The target is an SGNH/GDSL hydrolase family protein from an uncultured Psychroserpens species: MKTIRLISSIFILLVISCTPNSSFEYSLSTDSSEQPDDSFDPNASYNILFVGNSLTYYNNLPGLVKEEAATRGIIINTRMLASSNYAIVDHWAEGEVQTLISSGIYDFVVIQQGPSSLEFGFNMLVNSGADYANLCQANNTRLAYYMVWPALVYYHTFDNVIANYTAAAEANNAILCPVGRRWKEHFDQTNDFSYYDPDGFHPSFEGSRFAAEVIVQSLNLQ

The starting binder is a nanobody of 121 residues: QVQLQESGGGLVQAGGSLRLSCAASGRNFKILLMGWYRQAPGKERELVATIIIPGDKVYADSVRGRFTIARDNAKNTVYLQMNSLNPEDTAVYYCNAYATKPGKGKLTEYWGQGTQVTVSS

Structure prediction before any mutation:
């Protein structure tokens, strides 16, 4: 007689307990941070794809990069693929980022994940980053790493974040956008930590505007 | 401007306990985060513990399970309860804080003068 499908009822609870948000698909399909500007200017000099998480979508960082480029006389288009709590491997697993890069329309792909101060995060920056680098090379696109920062409670790990993002960009022959390093230099010189939002992790508007300046400078847009 | 004053250091036998306190004083400030660092002779200053809220704490691996950080927001005071002390805990302990002034003051880092903790074997 028969195995009861009681396991099915329990499974919904188990799946929920294993994944705090009940569905991976749910967060994917409803990301309101996905594309703030869908209209590409045909007169733009560059098309830039941003791939990351909240440290990319806070304060509309791609929009601030576009504004910063414009102050330098450079018109760019931006596209954002960013999801809360995603690492670069998560975007790769979903497949949309490969579709976007394979379109061949982007001059730069800027990738970002969490601070990555530990070995697991570093290995992901290098190994998953290699997948991005290979695909970018196949599509005449340059890969860049947006170096971020640790939360204030983990401030003592800042040098590891800098080292790991730097080494990963070198390992994959990618551009480094050293925002975190430039933040730390600012803190050391001024004792002004206001690039952090009051939650001690996400960027304030001033923090995001400075990140945009560093990114435009690092991509060496002409 | 914010000033941090540590207290509660001293000499203790191995296996003993101490409780450090750090009170923040000044005008028109709000503390975001407080913590403790320590520096032994000939060594670099290292993290001991930090706290934003009771549920958001960080400990160095060397003190996890032995030290407890707590914060009293009404008094702008952070405490470090140090249990099961050993001679390797001997150091100057520094209070650390990140604070802003009300009305869009800059978020700024502050340090105390330090308090000596000596653990004899």
């Amino acid at each position: 007689m028969k195995t009861i499908r009681l396991i099915s009822s329990i499974f919904i609870l188990l799946v929920i307990s294993c994944t705090p948000n009940s569905s991976f698909e749910y967060s994917l399909s409803t990301d309101s941070s996905e594309q703030p500007d869908d209209s590409f200017d045909p007169n733009a000099s560059y098309n830039i794809l941003f791939v990351g998480n909240s440290l990319t979508y806070y304060n509309n960082l791609p929009g601030l990069v576009k504004e910063e480029a414009a102050t330098r006389g450079i018109i760019i288009n931006t596209r954002m693929l960013a999801s809360s709590n995603y690492a670069i491997v998560d975007h790769w697993a979903e497949g949309e980022v490969q579709t976007l890069i394979s379109s061949g329309i982007y001059d730069f792909v800027v990738i970002q994940q969490g601070p990555s101060s530990l070995e697991f995060g570093f290995n992901m920056l290098v190994n998953s980053g290699a997948d991005y680098a290979n695909l970018c090379q196949a599509n005449n696109t340059r890969l860049a790493y947006y170096m971020v920062w640790p939360a204030l409670v983990y401030y003592h790990t800042f040098d590891n974040v800098i080292a790991n993002y730097t080494a990963a960009a070198e390992a994959n022959n990618a551009i480094l956008c050293p925002v975190g390093r430039r933040w730390k230099e600012h803190f050391d010189q001024t004792n002004d930590f206001s690039y952090y939002d009051p939650d001690g992790f996400h960027p304030s508007f001033e923090g995001s505007r400075f990140a945009a300046e560093v990114i435009v400078q690092s991509l060496n847009l002409q | 401007q914010v000033q941090l004053q540590e207290s509660g250091g001293g000499l203790v036998q191995a296996g003993g306990s101490l409780r450090l306190s750090c009170a923040a004083s000044g005008r028109n400030f709000k503390i975001l985060l407080m913590g403790w660092y320590r520096q032994a002779p000939g060594k670099e200053r290292e993290l001991v513990a930090t706290i934003i809220i009771p549920g958001d704490k960080v400990y160095a691996d060397s003190v996890r399970g032995r030290f407890t950080i707590a914060r009293d927001n009404a008094k702008n005071t952070v405490y470090l309860q140090m249990n099961s002390l050993n001679p390797e805990d001997t150091a100057v302990y520094y209070c650390n804080a990140y604070a802003t002034k009300p009305g869009k003051g800059k978020l700024t880092e502050y340090w105390g003068q330090g308090t000596q903790v000596t653990v004899s074997s």

Numbering is sequential along each chain rather than by an antibody scheme, so every residue above 121 belongs to the target. The site has two parts. Target residues Leu152 to His156 meet the binder's CDR1 and CDR2 loops and its framework, while Asn191 to Ser194 lie against CDR3, which also reaches Leu152. All structures and binding outcomes here are computed, not measured.

The first variant changes Asp56 to Val in CDR2 and Tyr98 to Asp in CDR3. Asp56 has no steady target contact, whereas Tyr98 rests against Leu152 and Phe193. The pair greatly weakens predicted affinity, and no reliable bound structure emerges. A likely cause is the exchange of a ring for a charge between hydrophobic residues, though the substitutions are not tested separately.

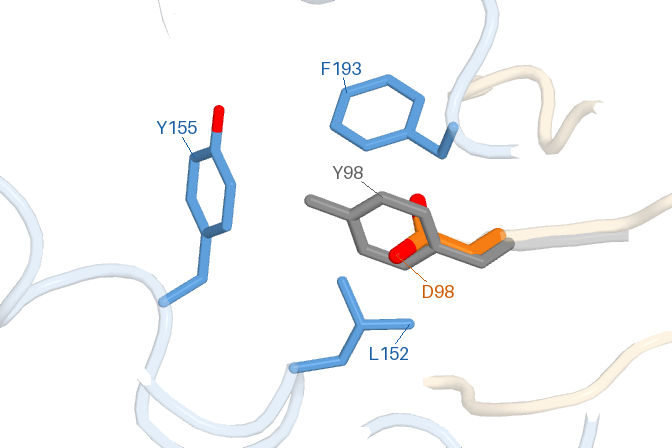
Tyr98 to Asp, overlaid on the earlier pose, with the old side chain gray, the new one orange, and target Leu152, Tyr155 and Phe193 blue. In every panel, a dashed line is a polar contact in that particular model; the text goes by what most predictions agree on, which may be fewer bonds.

Lys106 to Ile replaces a CDR3 residue that lies against Asp192 and forms a salt bridge with it. What follows for modelled binding is severe impairment, with no convincing placement on the target. A branched hydrocarbon probably suits this acidic neighbor less well than a flexible chain with a polar tip.

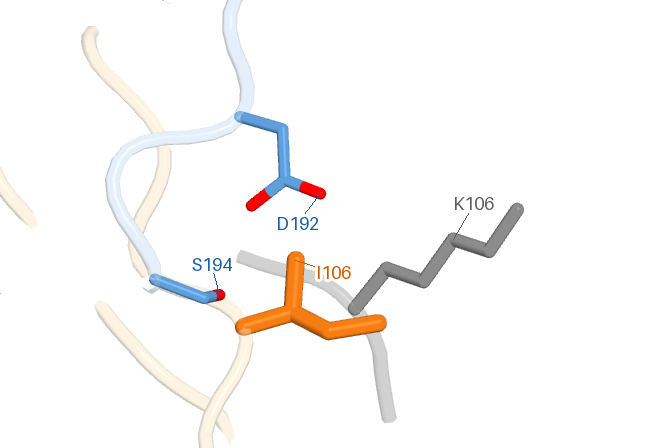
Lys106 to Ile beside target Asp192 and Ser194.

The next variant combines Leu33 to Ile, Asp56 to Arg and Thr108 to Leu. Leu33, in CDR1, contacts Leu152 and Val153, while Thr108, in CDR3, only grazes Asn191 and Phe193. The binder is expected to bind far less tightly. Its position is too uncertain to show which substitution is responsible.

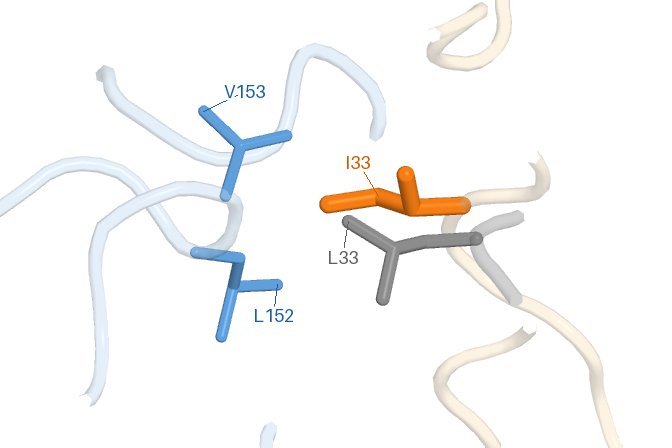
Leu33 to Ile beside target Leu152 and Val153.

Leu32 to Ile comes with Ile52 to Trp and Asp56 to Trp. Leu32, in CDR1, brushes Leu152, Pro198 and Gly200, and Ile52, in CDR2, sits against Val153. These substitutions sharply reduce predicted affinity and leave no dependable complex. Two bulky indole rings may crowd CDR2 near Val153.

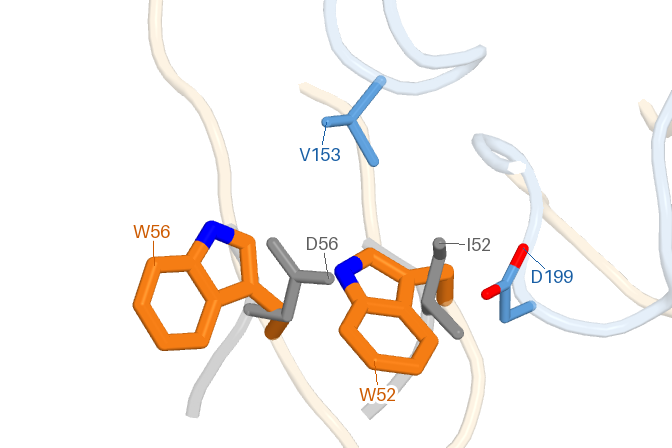
Asp56 to Trp and Ile52 to Trp, overlaid on the earlier pose near target Val153 and Asp199.

Ile52 to Val and Leu107 to Val shorten two interface side chains. Ile52 touches Val153, while Leu107, in CDR3, leans on Phe193 and makes backbone hydrogen bonds to Phe193 and Ser194. The computed result is a large loss of binding, without a settled pose. The shorter chains may fail to reach their partners.

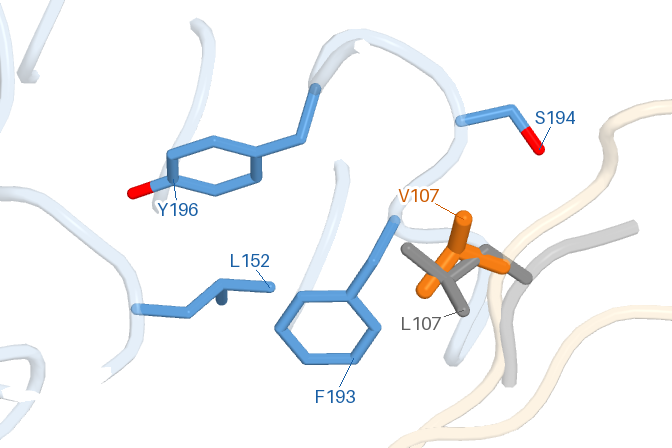
Leu107 to Val among target Leu152, Phe193, Ser194 and Tyr196.

Tyr98 to Phe and Leu107 to Ile alter two residues that contact Phe193, removing a hydroxyl from one and moving a branch in the other. The binder is expected to bind about as tightly as before. Both positions keep their contacts and Ile107 adds Tyr196, but binder Leu33 loses Val153. Gain and loss may cancel, and the starting design remains the running best.

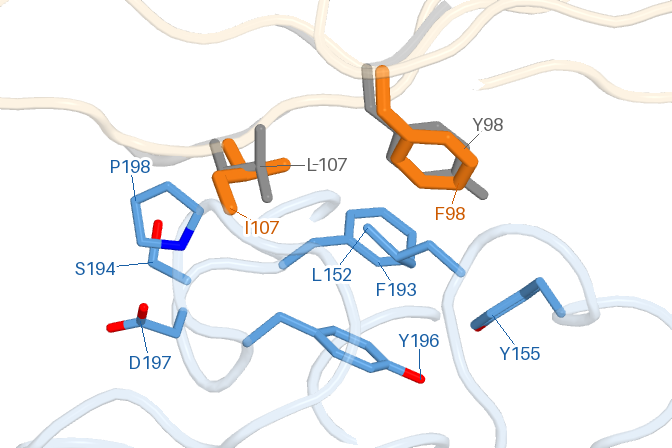
Tyr98 to Phe and Leu107 to Ile near target Leu152, Tyr155, Phe193 and Tyr196.

Another variant makes Leu32 to Gly, Leu33 to Phe and Thr50 to Gln. Both leucines lie by Leu152, and Thr50, in CDR2, hydrogen bonds to the backbone of Val153. The combination greatly weakens predicted affinity, and its contacts cannot be assigned. A looser CDR1, crowding by the ring or a displaced hydrogen bond could each contribute.

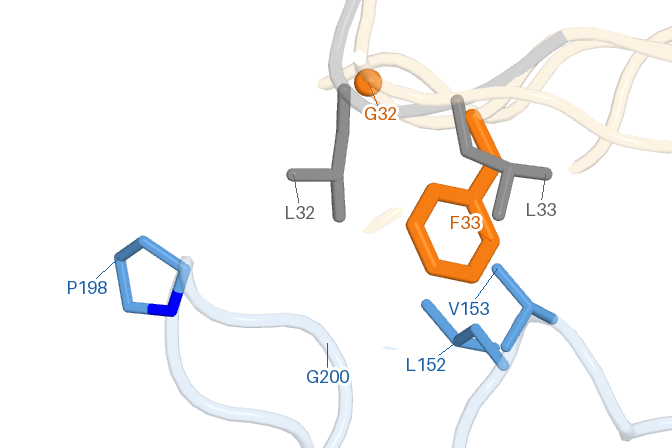
Leu33 to Phe and Leu32 to Gly, overlaid on the earlier pose near target Leu152, Val153, Pro198 and Gly200.

The binder is next changed by Leu33 to Thr and Lys106 to Phe, affecting the packing against Leu152 and Val153 and the salt bridge to Asp192. Modelled binding suffers badly, with no credible docked arrangement. Polarity may be mismatched at both places, since a hydroxyl now faces hydrocarbon and a nonpolar ring faces an acid.

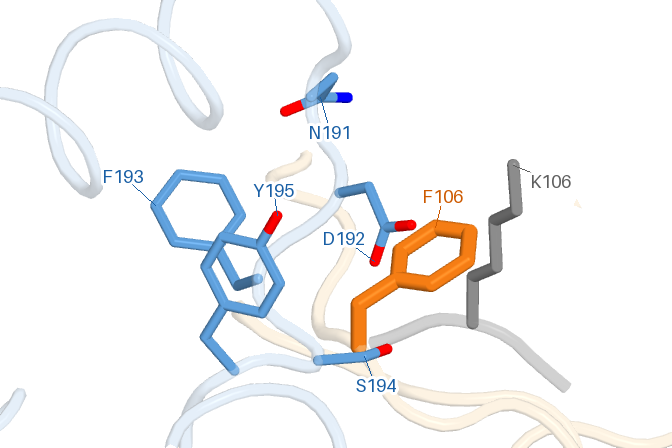
Lys106 to Phe, overlaid on the earlier pose beside target Asn191 through Tyr195.

Ile52 to Ser and Leu107 to Phe shrink a side chain that meets Val153 and enlarge one that meets Phe193. The variant is expected to bind much less tightly, and its orientation is unresolved. Serine may offer too little surface, or the ring may not fit where the CDR3 backbone approaches the target.

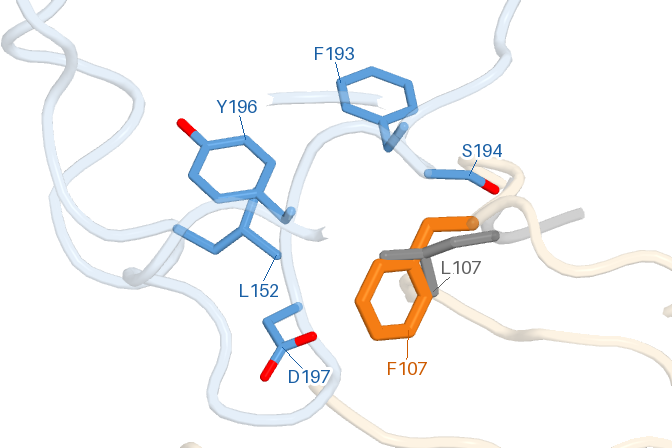
Leu107 to Phe, overlaid on the earlier pose near target Phe193, Ser194 and Tyr196.

Leu33 to Val and Tyr98 to Phe trim two neighbors of Leu152, which also touch Val153 and Phe193 respectively. The pair greatly improves predicted affinity and becomes the running best. Val33 retains only Val153, while Phe98 keeps Leu152 and Phe193 and gains Tyr155. The smaller residues may let the ring settle further into this hydrophobic patch. Phe98 did not gain that contact when paired with Ile107, so its fit seems to depend on its surroundings.

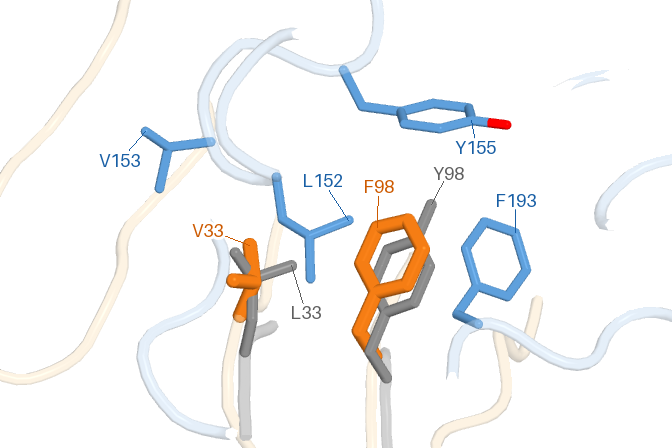
Tyr98 to Phe and Leu33 to Val among target Leu152, Val153, Tyr155 and Phe193.

On this background come Ile52 to Asp, at the Val153 contact, and Thr100 to Tyr, at a CDR3 position with no steady partner. What follows is enhanced binding in the model, and both are carried forward. Asp52 still meets Val153, Tyr100 lightly touches Pro198, and binder Val33 picks up Leu152. Better packing may explain the gain, though neither substitution is isolated. Binder Lys106 loses its salt bridge, which suggests that this bond alone does not explain the earlier sensitivity at 106.

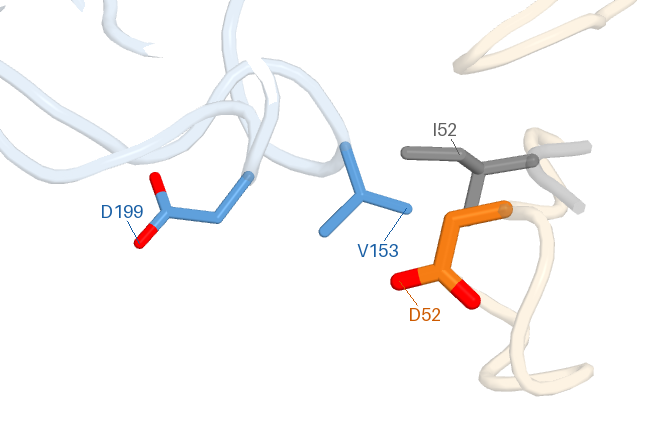
Ile52 to Asp near target Val153 and Asp199.

Asp56 to Asn is then paired with Phe98 to Leu. Asp56 now skims Val153, and Phe98 contacts Leu152, Tyr155 and Phe193. The binder is expected to bind far less tightly than the running best, and no trustworthy complex forms. Leucine is hydrophobic but probably lacks the broad face needed to span these residues, although Asn56 may share the blame.

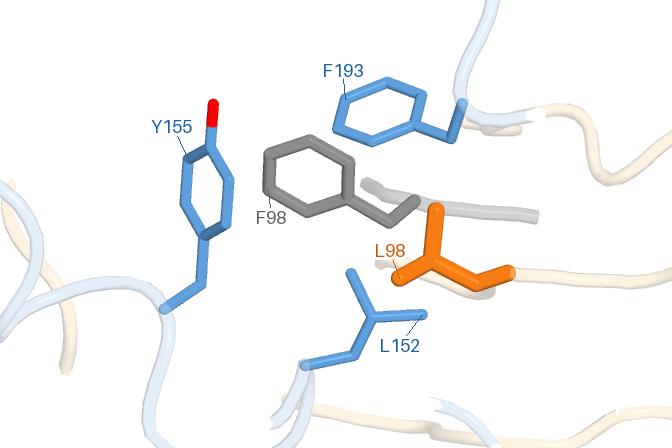
Phe98 to Leu among target Leu152, Tyr155 and Phe193.

Leu107 to Ile now appears alone, at the residue that holds Phe193 and Ser194. It improves predicted affinity and joins the running best. Ile107 preserves the backbone hydrogen bonds and the Phe193 contact while adding Tyr196. Moving the branch apparently brings more hydrocarbon against the aromatic rings without adding volume.

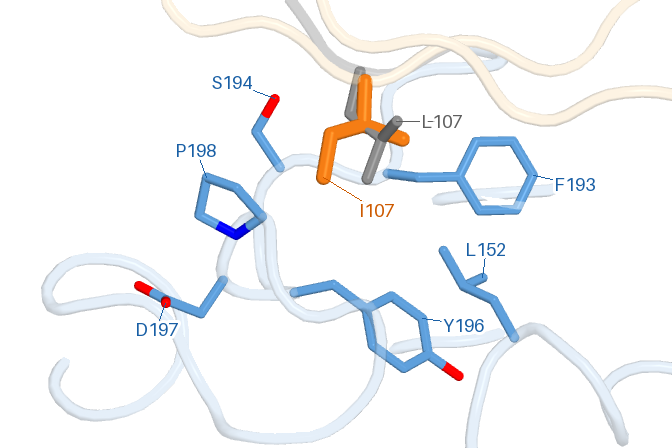
Leu107 to Ile near target Phe193, Ser194 and Tyr196.

Val58 to Leu and Ile107 to Phe enlarge two side chains. Val58, in CDR2, rests on Val153 and Tyr154, and Ile107 on Phe193 and Tyr196. The computed consequence is a severe impairment of binding, and neither is kept. Leu58 holds only Tyr154. Phe107 shifts to Leu152, Pro198 and Gly200 and gives up its backbone hydrogen bonds. Elsewhere in the binder, Leu32 trades Pro198 for Leu152 and Val153, Val33 loses Leu152, and framework Tyr37 loses His156. The added bulk seems to push the interface out of register.

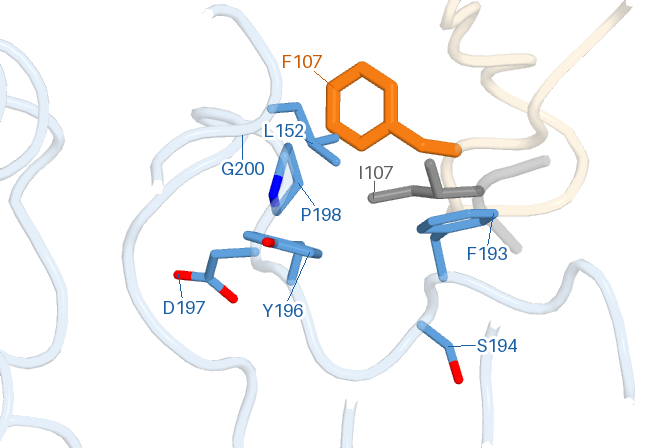
Ile107 to Phe among target Leu152, Phe193, Tyr196, Pro198 and Gly200.

Ile53 to Arg, Asp56 to Glu and Glu109 to Gln come together. In CDR2, Ile53 has no steady contact and Asp56 scarcely reaches Val153. In CDR3, Glu109 lies against Phe193 and makes a backbone hydrogen bond to Asn191. The binder is expected to bind more tightly, and all three are kept. Arg53 has no steady contact either, Gln109 preserves the old interactions, and Glu56 both hydrogen bonds to Tyr154 and packs against it. Glutamate's extra reach is a plausible cause, but the other two substitutions may help by making the binder less negative toward an acidic target.

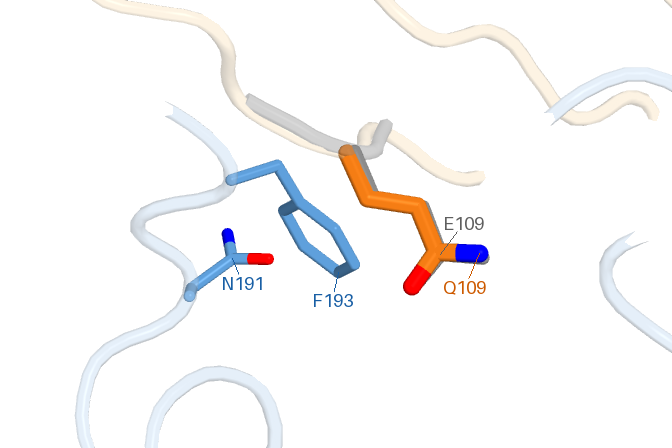
Glu109 to Gln beside target Asn191 and Phe193.

This variant is the best overall, with a confidently modelled interface and much stronger predicted binding than the start: QVQLQESGGGLVQAGGSLRLSCAASGRNFKILVMGWYRQAPGKERELVATIDRPGEKVYADSVRGRFTIARDNAKNTVYLQMNSLNPEDTAVYYCNAFAYKPGKGKITQYWGQGTQVTVSS

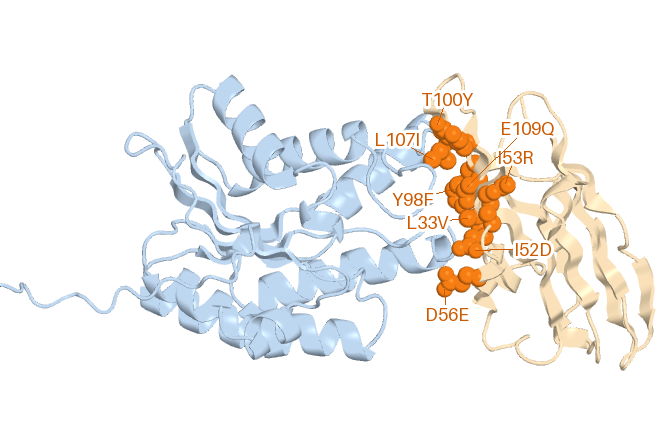
The whole final complex, with the target pale blue, the binder pale orange, and side chains that differ from the start as orange spheres.

Against this target, the predictions favor a closely fitted hydrophobic center. Binder position 98 calls for an aromatic ring, here Phe, spanning Leu152, Tyr155 and Phe193. Position 107 does best with Ile against Phe193 and Tyr196, and compact valines at 33 and 58 suit the stretch from Leu152 to Tyr154. Around this center, binder Leu32 and Tyr100 cover Pro198, while Tyr37 and Leu47 meet His156.

The favored design also keeps the CDR3 backbone at 105, 107 and 109 hydrogen bonded to the segment from Asn191 to Ser194. Its polar side chains include Thr50 at the Val153 backbone, Glu56 reaching Tyr154 and Lys106 beside Asp192, with Asp accepted at 52.

The clearest substitution to avoid is a hydrophobic replacement for Lys106. On the weaker evidence of combined substitutions, the predictions also disfavor losing the ring at 98, placing Val or Phe at 107, and adding large aromatic side chains at 33, 52 or 56.